# Tuning a nanobody against a DUF559 protein

The target is a DUF559 domain-containing protein from Caulobacteraceae, and the binder is a nanobody of 121 residues. Every structure and binding outcome here is a computational estimate, and none has been measured.

Target sequence: MITTRARAMRKAMTEPEVILWTRLRGRAEDRPTFRRQHPFGSIILDFYCPSVRLAIEVDGATHWDDEAQLRDAARDRWLAGQGVHTVRIPASRIYHDLDGVMDEILLQIENSKRGG

Starting nanobody: QVQLVESGGGLVQAGGSLRLSCAASGFTFSEFSMHWYRQAPGKEREWVAAIEKGGGITHYADSVKGRFTISRDNAKNTVYLQMNSLKPEDTAVYYCNVLVITAGGRLINYWGQGTQVTVSA

The two are predicted to dock like this:
């Protein structure tokens, strides 16, 4: 039986973020815990893993102006200065290659464990 | 029961335009994001575009950005794909899709039967 009422996710999340969260949420013995919509200073991170200080940001595919790209780079550099590594995932990859996105995230978690 | 019916496909010359429609029923259309996929002969089905339930957030595959526009009309329970500057590489069966997230967090895709788009050189 298919319900027409999908479980509501947090109102600030876009659909690709909701999709990625279905794979990141919960506790897994083979990976650390992620938080969603995590406040960090004056910004909100889409997803954050505190134990390895890894942020995951899902980029909307509808922005292609130069100012948005510069803001993203500055934000990533500011986060790096705070010891936070940012992985940027295009929304389109979540729709067409979610398994590959998960493989990349798991690799980044392992790389961040070496950096502490 | 979820039903998705695509229409608007056809034969068009390269550089031309087509508008696909997908009529939806069997679910509360305004509460769900809608998607277009396509499948060329001998190839795997590929994602083309998405429009979120609010209608203001859209996403596109790189191969169609700037040429295709997805839109929706919640009053008519219909999603559209405006395809401009068509290329022979756009030749495919185009499928409408809705993704349902169950109470347990499982992702379920529902598909229409598809509409053929053929772009001649």
């Amino acid at each position: 039986m298919i319900t027409t009422r999908a479980r509501a996710m947090r109102k600030a999340m876009t659909e690709p973020e909701v999709i990625l969260w279905t794979r990141l949420r919960g506790r897994a013995e083979d990976r650390p815990t992620f938080r969603r919509q995590h406040p960090f200073g004056s910004i909100i991170l889409d997803f954050y893993c505190p134990s390895v200080r890894l942020a995951i940001e899902v980029d909307g595919a509808t922005h292609w102006d130069d100012e948005a790209q510069l803001r993203d780079a500055a934000r990533d550099r500011w986060l790096a200065g705070q010891g936070v590594h940012t992985v940027r995932i295009p929304a389109s990859r979540i729709y067409h290659d979610l398994d590959g996105v998960m493989d990349e995230i798991l690799l980044q978690i392992e790389n961040s464990k070496r950096g502490g | 029961q979820v039903q998705l019916v695509e229409s608007g496909g056809g034969l068009v010359q390269a550089g031309g335009s087509l508008r696909l429609s997908c009529a939806a029923s069997g679910f509360t259309f305004s509460e769900f994001s809608m998607h277009w996929y396509r499948q060329a002969p001998g190839k795997e089905r590929e994602w083309v575009a998405a429009i979120e339930k609010g209608g203001g957030i859209t996403h596109y595959a790189d191969s169609v950005k700037g040429r295709f526009t997805i839109s929706r009309d919640n009053a008519k329970n219909t999603v559209y794909l405006q395809m401009n500057s068509l290329k022979p590489e756009d030749t495919a069966v185009y499928y409408c899709n809705v993704l349902v997230i169950t109470a347990g967090g499982r992702l379920i895709n529902y598909w229409g039967q598809g509409t053929q788009v053929t772009v001649s050189a």

Numbering runs sequentially along each chain, without an antibody numbering scheme.

In the starting model, the binder's Ser33 and His35, both in CDR1, hydrogen bond to target Glu15. Target Tyr95 lies against His35, framework Trp47, and Ala50 and His59 of CDR2. Trp47 also meets target Ser92, and His59 meets target Pro16. Binder Glu52 rests on target Thr14 and Glu15, while Leu99 in CDR3 touches target Ile19.

Each trial makes one or more swaps in the reference, the best design so far.

## Trial 1: A103T

Problem: Does A103T in CDR3 sacrifice binding strength?

Solution: No, predicted strength is preserved. Ala103 has no steady contact, whereas Thr103 forms a backbone hydrogen bond with target Arg25. The added bond brings no clear benefit, and the starting design remains the reference.

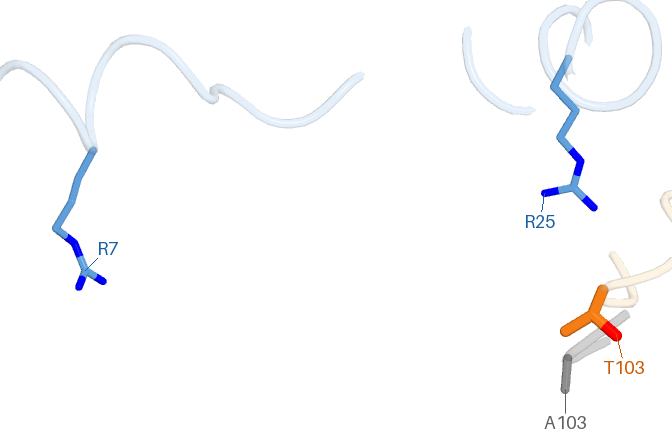
A103T near target Arg7 and Arg25, with the old side chain gray, the new one orange and target residues blue. Here and below, any dashes link polar atoms that lie close in one sampled model; some don't hold up in repeat predictions, and the text doesn't count them.

## Trial 2: S33H

Problem: Would adopting S33H in CDR1 improve our hit?

Solution: Yes, it is a predicted improvement. His33 gives up serine's hydrogen bond to target Glu15 but still lies against that residue, and binder His35 now presses on it too. The larger ring may enclose the glutamate more snugly. S33H joins the reference.

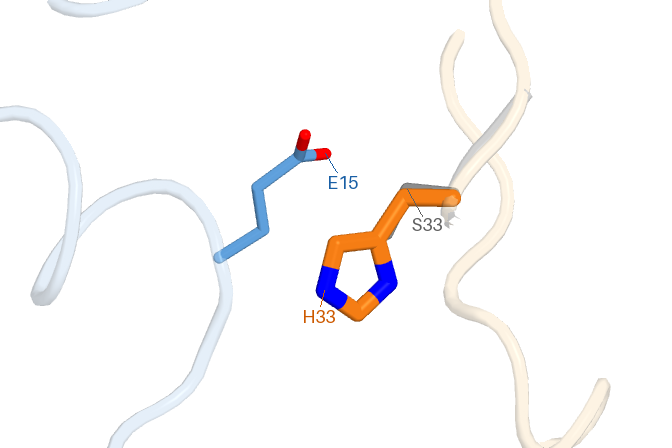
S33H beside target Glu15.

## Trial 3: H35V

Problem: Describe how the H35V variant binds compared with the reference.

Solution: It is predicted to bind far more weakly, with no reliable placement on the target. His35 hydrogen bonds to target Glu15 and contacts both it and Tyr95. Valine is shorter and cannot donate a side-chain hydrogen bond, which probably leaves the carboxylate short of a partner. His35 stays.

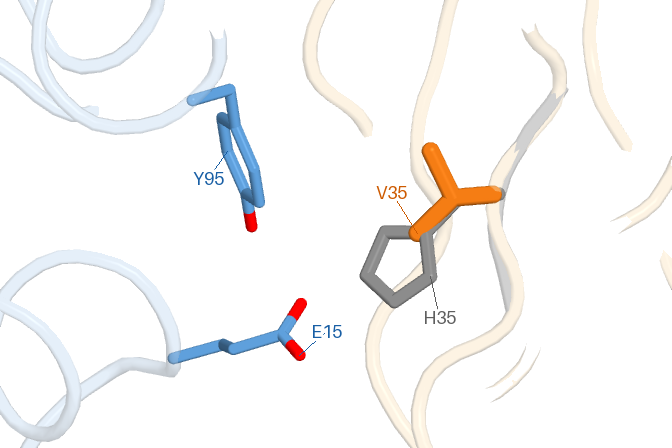
H35V laid onto the earlier pose, with target Glu15 and Tyr95.

## Trial 4: E52L

Problem: Does E52L in CDR2 cost binding strength?

Solution: Yes, the model predicts a loss. Glu52 lies against target Thr14 and Glu15 and hydrogen bonds to the Glu15 backbone, while Leu52 only grazes Glu15 and Tyr95. The binder shifts, bringing its Ile101 onto target Val18 but taking His59 off target Pro16. A polar tip seems useful in this pose, and Glu52 stays.

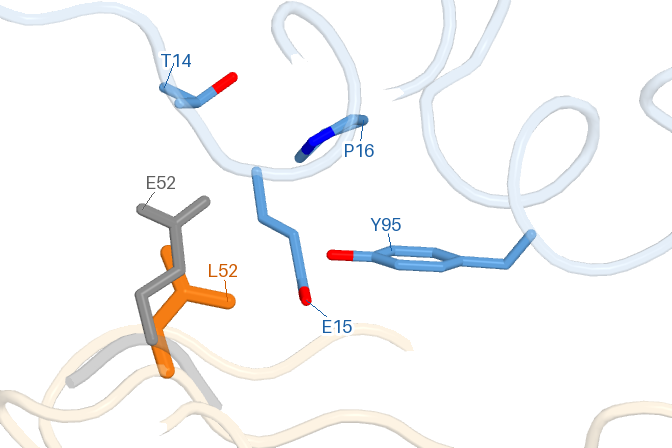
E52L with target Thr14, Glu15, Pro16 and Tyr95.

## Trial 5: E52D and I101G

Problem: Would taking E52D with I101G improve our hit?

Solution: No, it is a large predicted setback, and no convincing complex forms. Aspartate keeps the charge of Glu52 but may be too short to reach the backbone of target Glu15. Glycine removes Ile101's light touch on target Val18 and Thr22 and could loosen CDR3. Either swap may be responsible, and neither is kept.

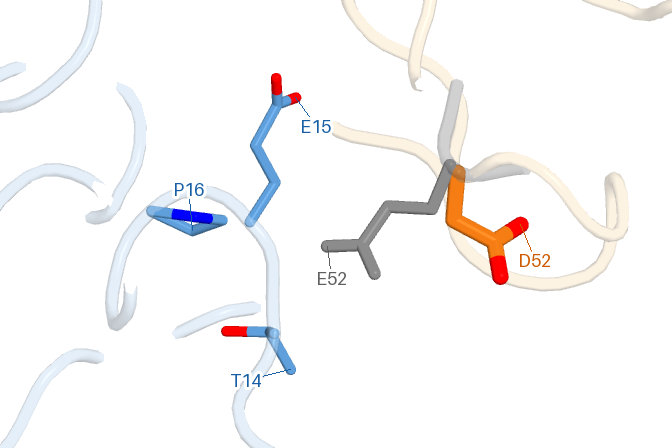
E52D laid onto the earlier pose, with target Thr14, Glu15 and Pro16.

## Trial 6: H35L and A50S

Problem: How does the variant with H35L and A50S bind relative to the reference?

Solution: Its predicted binding is far weaker, and its position is uncertain. Leucine cannot make His35's hydrogen bond to target Glu15, and serine puts a hydroxyl where Ala50 meets the ring of target Tyr95. Trial 3 makes the histidine's loss a plausible cause, but A50S is not tested alone. Both swaps are dropped.

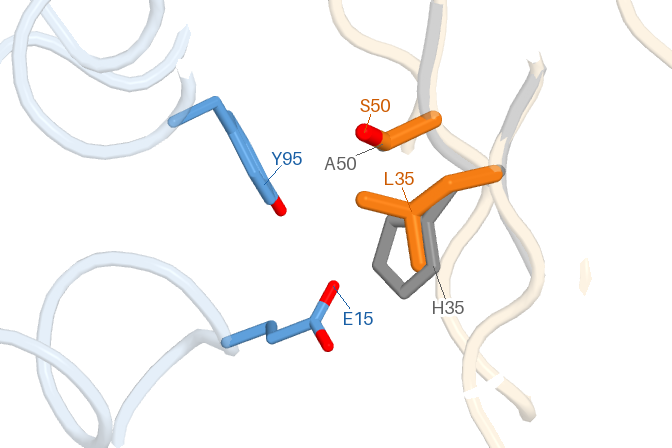
H35L and A50S laid onto the earlier pose, with target Glu15 and Tyr95.

## Trial 7: L107Y

Problem: Does L107Y in CDR3 sacrifice binding strength?

Solution: Yes, predicted strength falls sharply, and the model finds no dependable pose. Leu107 only brushes target Ile19, Thr22 and Leu98, so lost contacts hardly explain the drop. A bulky, polar-tipped ring may fit this mostly nonpolar patch poorly. Leu107 stays.

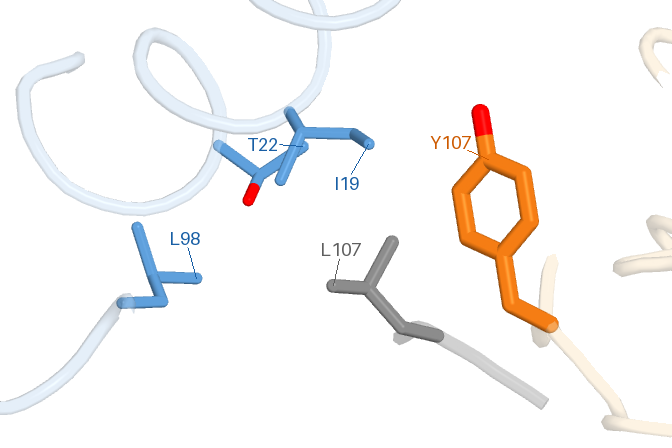
L107Y laid onto the earlier pose, with target Ile19, Thr22 and Leu98.

## Trial 8: H59I and L107S

Problem: Would switching to H59I with L107S improve our hit?

Solution: No, the pair is a major predicted setback, with no trustworthy pose. Branched isoleucine replaces the flat His59 ring against target Pro16 and Tyr95, and small, polar serine replaces the leucine near target Ile19. Their effects cannot be separated, and the reference stands.

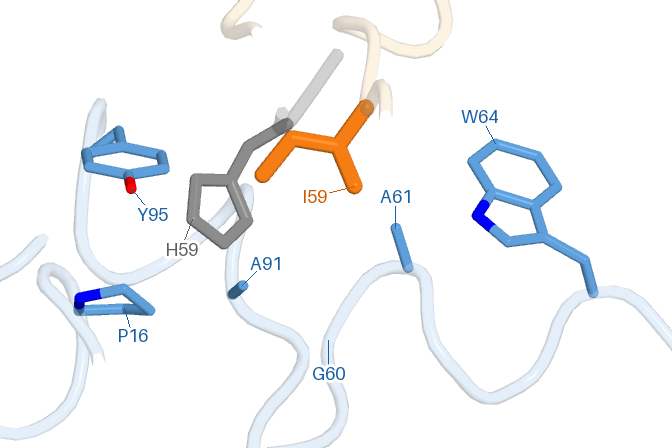
H59I with target Pro16, Gly60, Ala61, Trp64, Ala91 and Tyr95.

## Trial 9: L107P

Problem: Describe the binding of the L107P variant next to the reference.

Solution: It is expected to bind much more weakly and cannot be placed with confidence. Proline has less reach than leucine toward target Ile19, Thr22 and Leu98. It also restricts the backbone and removes an amide hydrogen, so it may distort CDR3. The swap is discarded.

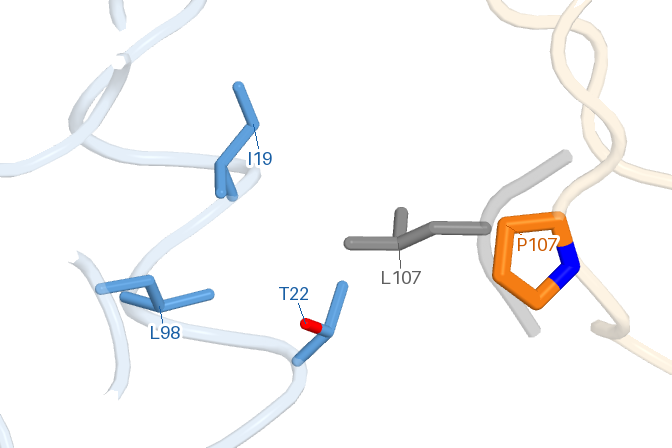
L107P laid onto the earlier pose, with target Ile19, Thr22 and Leu98.

## Trial 10: G105A

Problem: Does G105A in CDR3 give up binding strength?

Solution: No, computed strength holds about level. Gly105 scarcely meets target Thr22, whereas Ala105 rests on Thr22 and Arg25, and binder Ile101 settles against target Val18. There is room for a side chain here, but a methyl group gives no clear gain. The reference is unchanged.

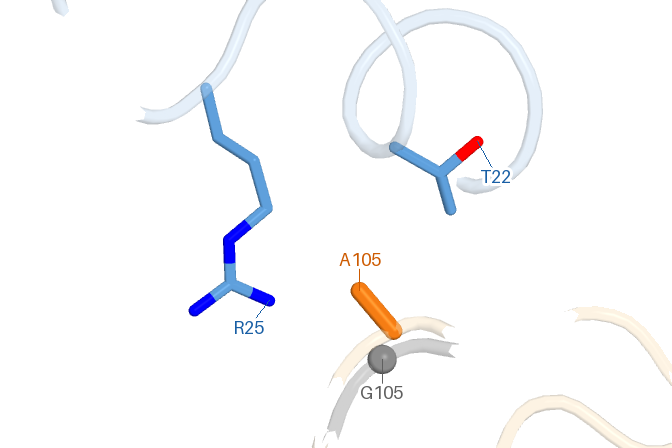
G105A with target Thr22 and Arg25, the old binder laid onto the new pose.

## Trial 11: E52S

Problem: Would adopting E52S improve our hit?

Solution: No, it is a large predicted setback that leaves the pose unresolved. Serine can hydrogen bond, but it probably cannot span the distance Glu52 covers to target Thr14 and the Glu15 backbone. Since the longer leucine loses less, reach appears to matter as well as polarity. Glu52 stays.

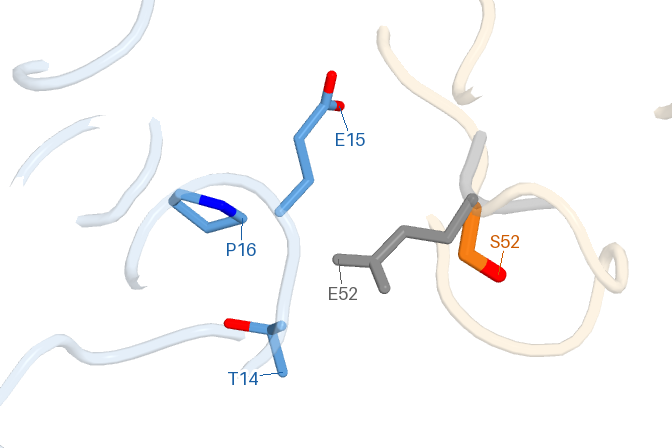
E52S laid onto the earlier pose, with target Thr14, Glu15 and Pro16.

## Trial 12: E52V and H59V

Problem: How does the variant with E52V and H59V compare with the reference?

Solution: It is predicted to bind far more weakly, with no credible arrangement on the target. Short, nonpolar valines replace both Glu52, which bonds to the backbone of target Glu15, and His59, which covers target Pro16 and Tyr95. The result fits a need for reach at 52 without isolating it. Neither swap is kept.

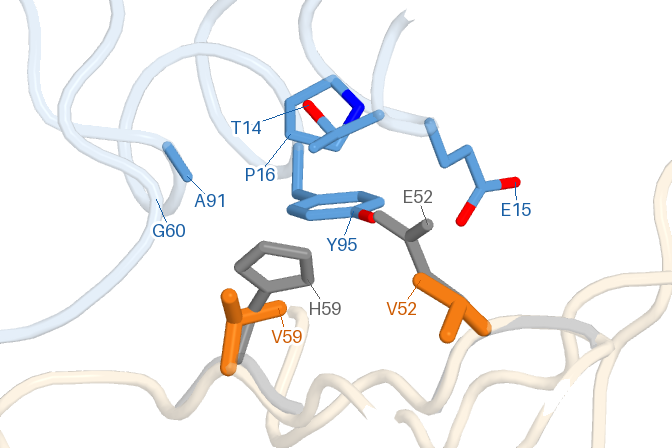
E52V and H59V laid onto the earlier pose, with target Thr14, Glu15, Pro16, Gly60, Ala91 and Tyr95.

## Trial 13: I57S

Problem: Does I57S in CDR2 sacrifice binding strength?

Solution: Yes, predicted strength drops steeply, and no reliable pose emerges. Ile57 has no steady contact with the target, so contacts do not explain this. It may help shape CDR2, and it stays.

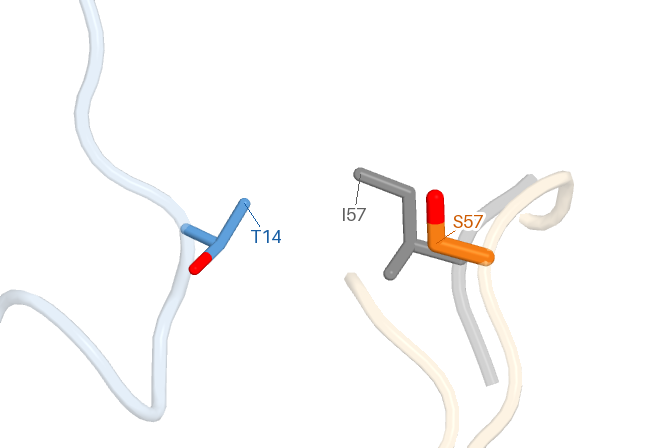
I57S near target Thr14.

## Trial 14: F32H and G105L

Problem: Would taking F32H in CDR1 with G105L in CDR3 improve our hit?

Solution: Yes, the prediction improves. Neither Phe32 nor His32 contacts the target steadily. Where Gly105 grazes target Thr22, Leu105 makes a backbone hydrogen bond with target Arg25, as does neighboring Gly104. The binder shifts, placing Leu99 on target Glu15 and Ile101 on target Val18. Meanwhile His35 eases off Glu15, and Glu52 loses both its Thr14 contact and its bond to the Glu15 backbone.

A firmer CDR3 hold may outweigh those losses, though neither swap can take sole credit. Both enter the reference.

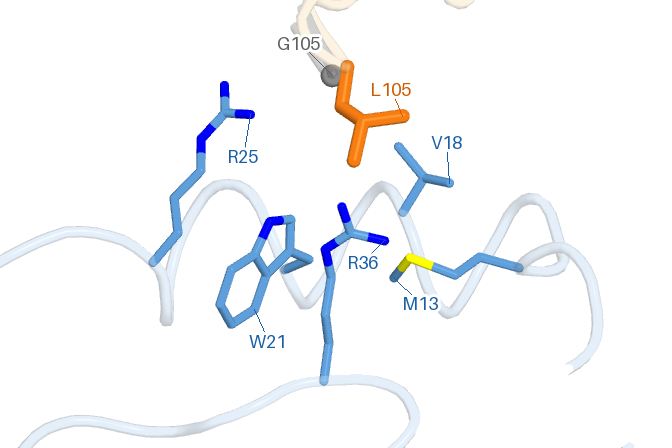
G105L with target Met13, Val18, Trp21, Arg25 and Arg36, the old binder laid onto the new pose.

## Trial 15: H33N

Problem: Describe how the H33N variant binds compared with the reference.

Solution: It is predicted to bind more tightly. His33 simply lies against target Glu15, while Asn33 keeps that contact and adds a hydrogen bond. Its amide plausibly combines a donor like serine's with some of histidine's bulk. H33N is carried forward.

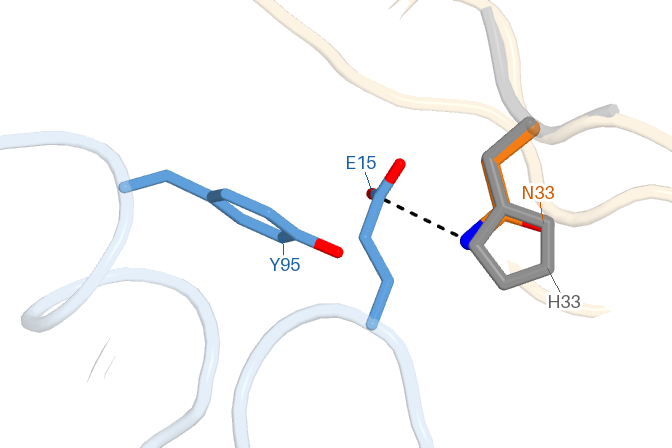
H33N with target Glu15 and Tyr95.

## Trial 16: L107F

Problem: Does L107F cost binding strength?

Solution: Yes, predicted strength declines. Leu107 now sits against target Ile19 and Thr22, and Phe107 does the same. Binder Leu105 gains contact with target Trp21, but Ala50 leaves target Tyr95, and binder Arg106 comes close to the like-charged target Arg25. The larger ring may nudge its neighbors into a poorer arrangement. Leu107 stays.

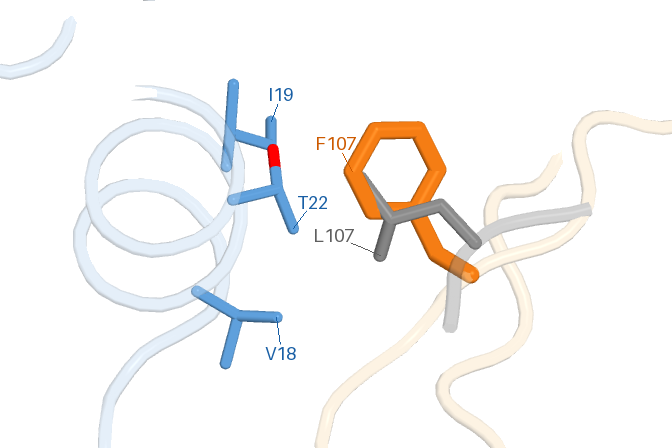
L107F with target Val18, Ile19 and Thr22.

## Trial 17: N33H and H35M

Problem: Would switching to N33H with H35M improve our hit?

Solution: No, it is a large predicted setback. His33 hydrogen bonds to target Glu15, as Asn33 does, adds a backbone bond with it and reaches target Tyr95. Met35 contacts target Tyr95 and His96 but loses His35's bond to Glu15. In the shifted pose, binder Glu52 bonds to Tyr95 and His59 meets target Ser92, while Trp47 and Ala50 leave Tyr95 and Leu99 leaves Glu15.

The new contacts evidently do not compensate. Trial 15 already favors asparagine at 33, and losing His35 probably adds to the cost. The reference stands.

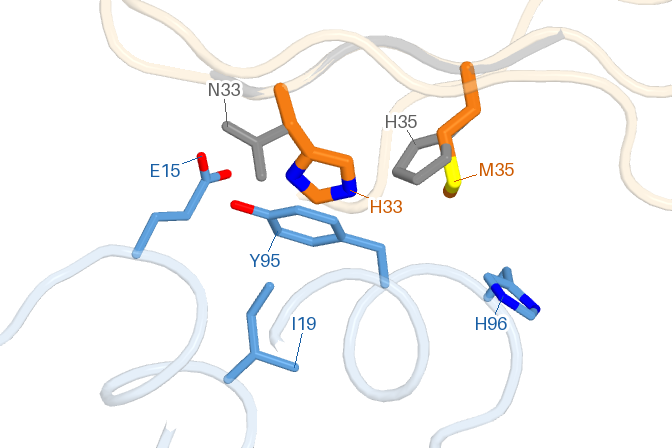
N33H and H35M with target Glu15, Ile19, Tyr95 and His96, the old binder laid onto the new pose.

## Trial 18: L105M

Problem: How does the L105M variant bind relative to the reference?

Solution: It is predicted to bind about as well. Leu105 contacts target Arg36 and makes a backbone bond with target Arg25. Flexible Met105 keeps both and also reaches target Met13, Val18 and Trp21. The broader contact gives no clear advantage, so Leu105 stays.

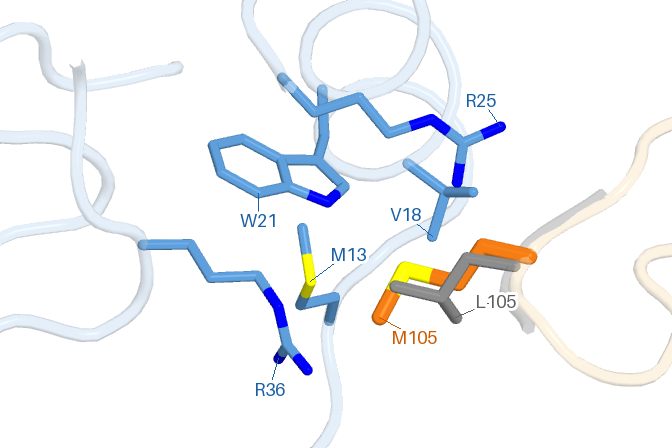
L105M with target Met13, Val18, Trp21, Arg25 and Arg36.

## The resulting design

The best design comes from trial 15 and differs from the start by F32H, S33N and G105L. It is predicted to bind far better than the starting nanobody, with a confidently modelled interface.

Final sequence: QVQLVESGGGLVQAGGSLRLSCAASGFTFSEHNMHWYRQAPGKEREWVAAIEKGGGITHYADSVKGRFTISRDNAKNTVYLQMNSLKPEDTAVYYCNVLVITAGLRLINYWGQGTQVTVSA

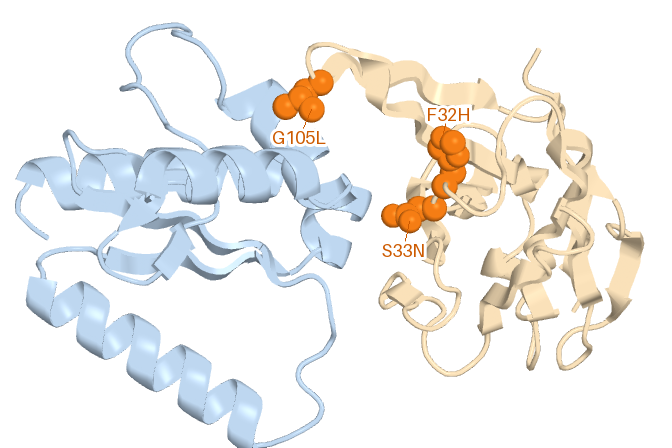
The final complex, with the target pale blue, the binder pale orange and side chains that differ from the start as orange spheres.

## What this target wants from a binder

The predictions favor hydrogen bond donors around target Glu15, supplied by binder Asn33 and His35. Every variant that replaces His35 with a nonpolar residue fares far worse. Target Tyr95 is covered by His35, Trp47, Ala50 and His59, a set of rings and one small nonpolar side chain, although the last three are never changed alone.

In CDR3, the models favor aliphatic side chains: Leu99 on target Glu15 and Ile19, Ile101 on Val18, and Leu107 on Ile19 and Thr22. Leucine or methionine suits position 105, beside target Arg36, while the backbone at 104 and 105 bonds with target Arg25. His32 accompanies the gain at 105, but its own contribution is unknown.

The predictions argue against aromatics or proline at 107 and serine at 57. They also disfavor short or nonpolar replacements for Glu52, though these are tried only before the pose shift that loosens its contacts. Extra contacts alone are a poor guide, since several variants gain them with no predicted benefit.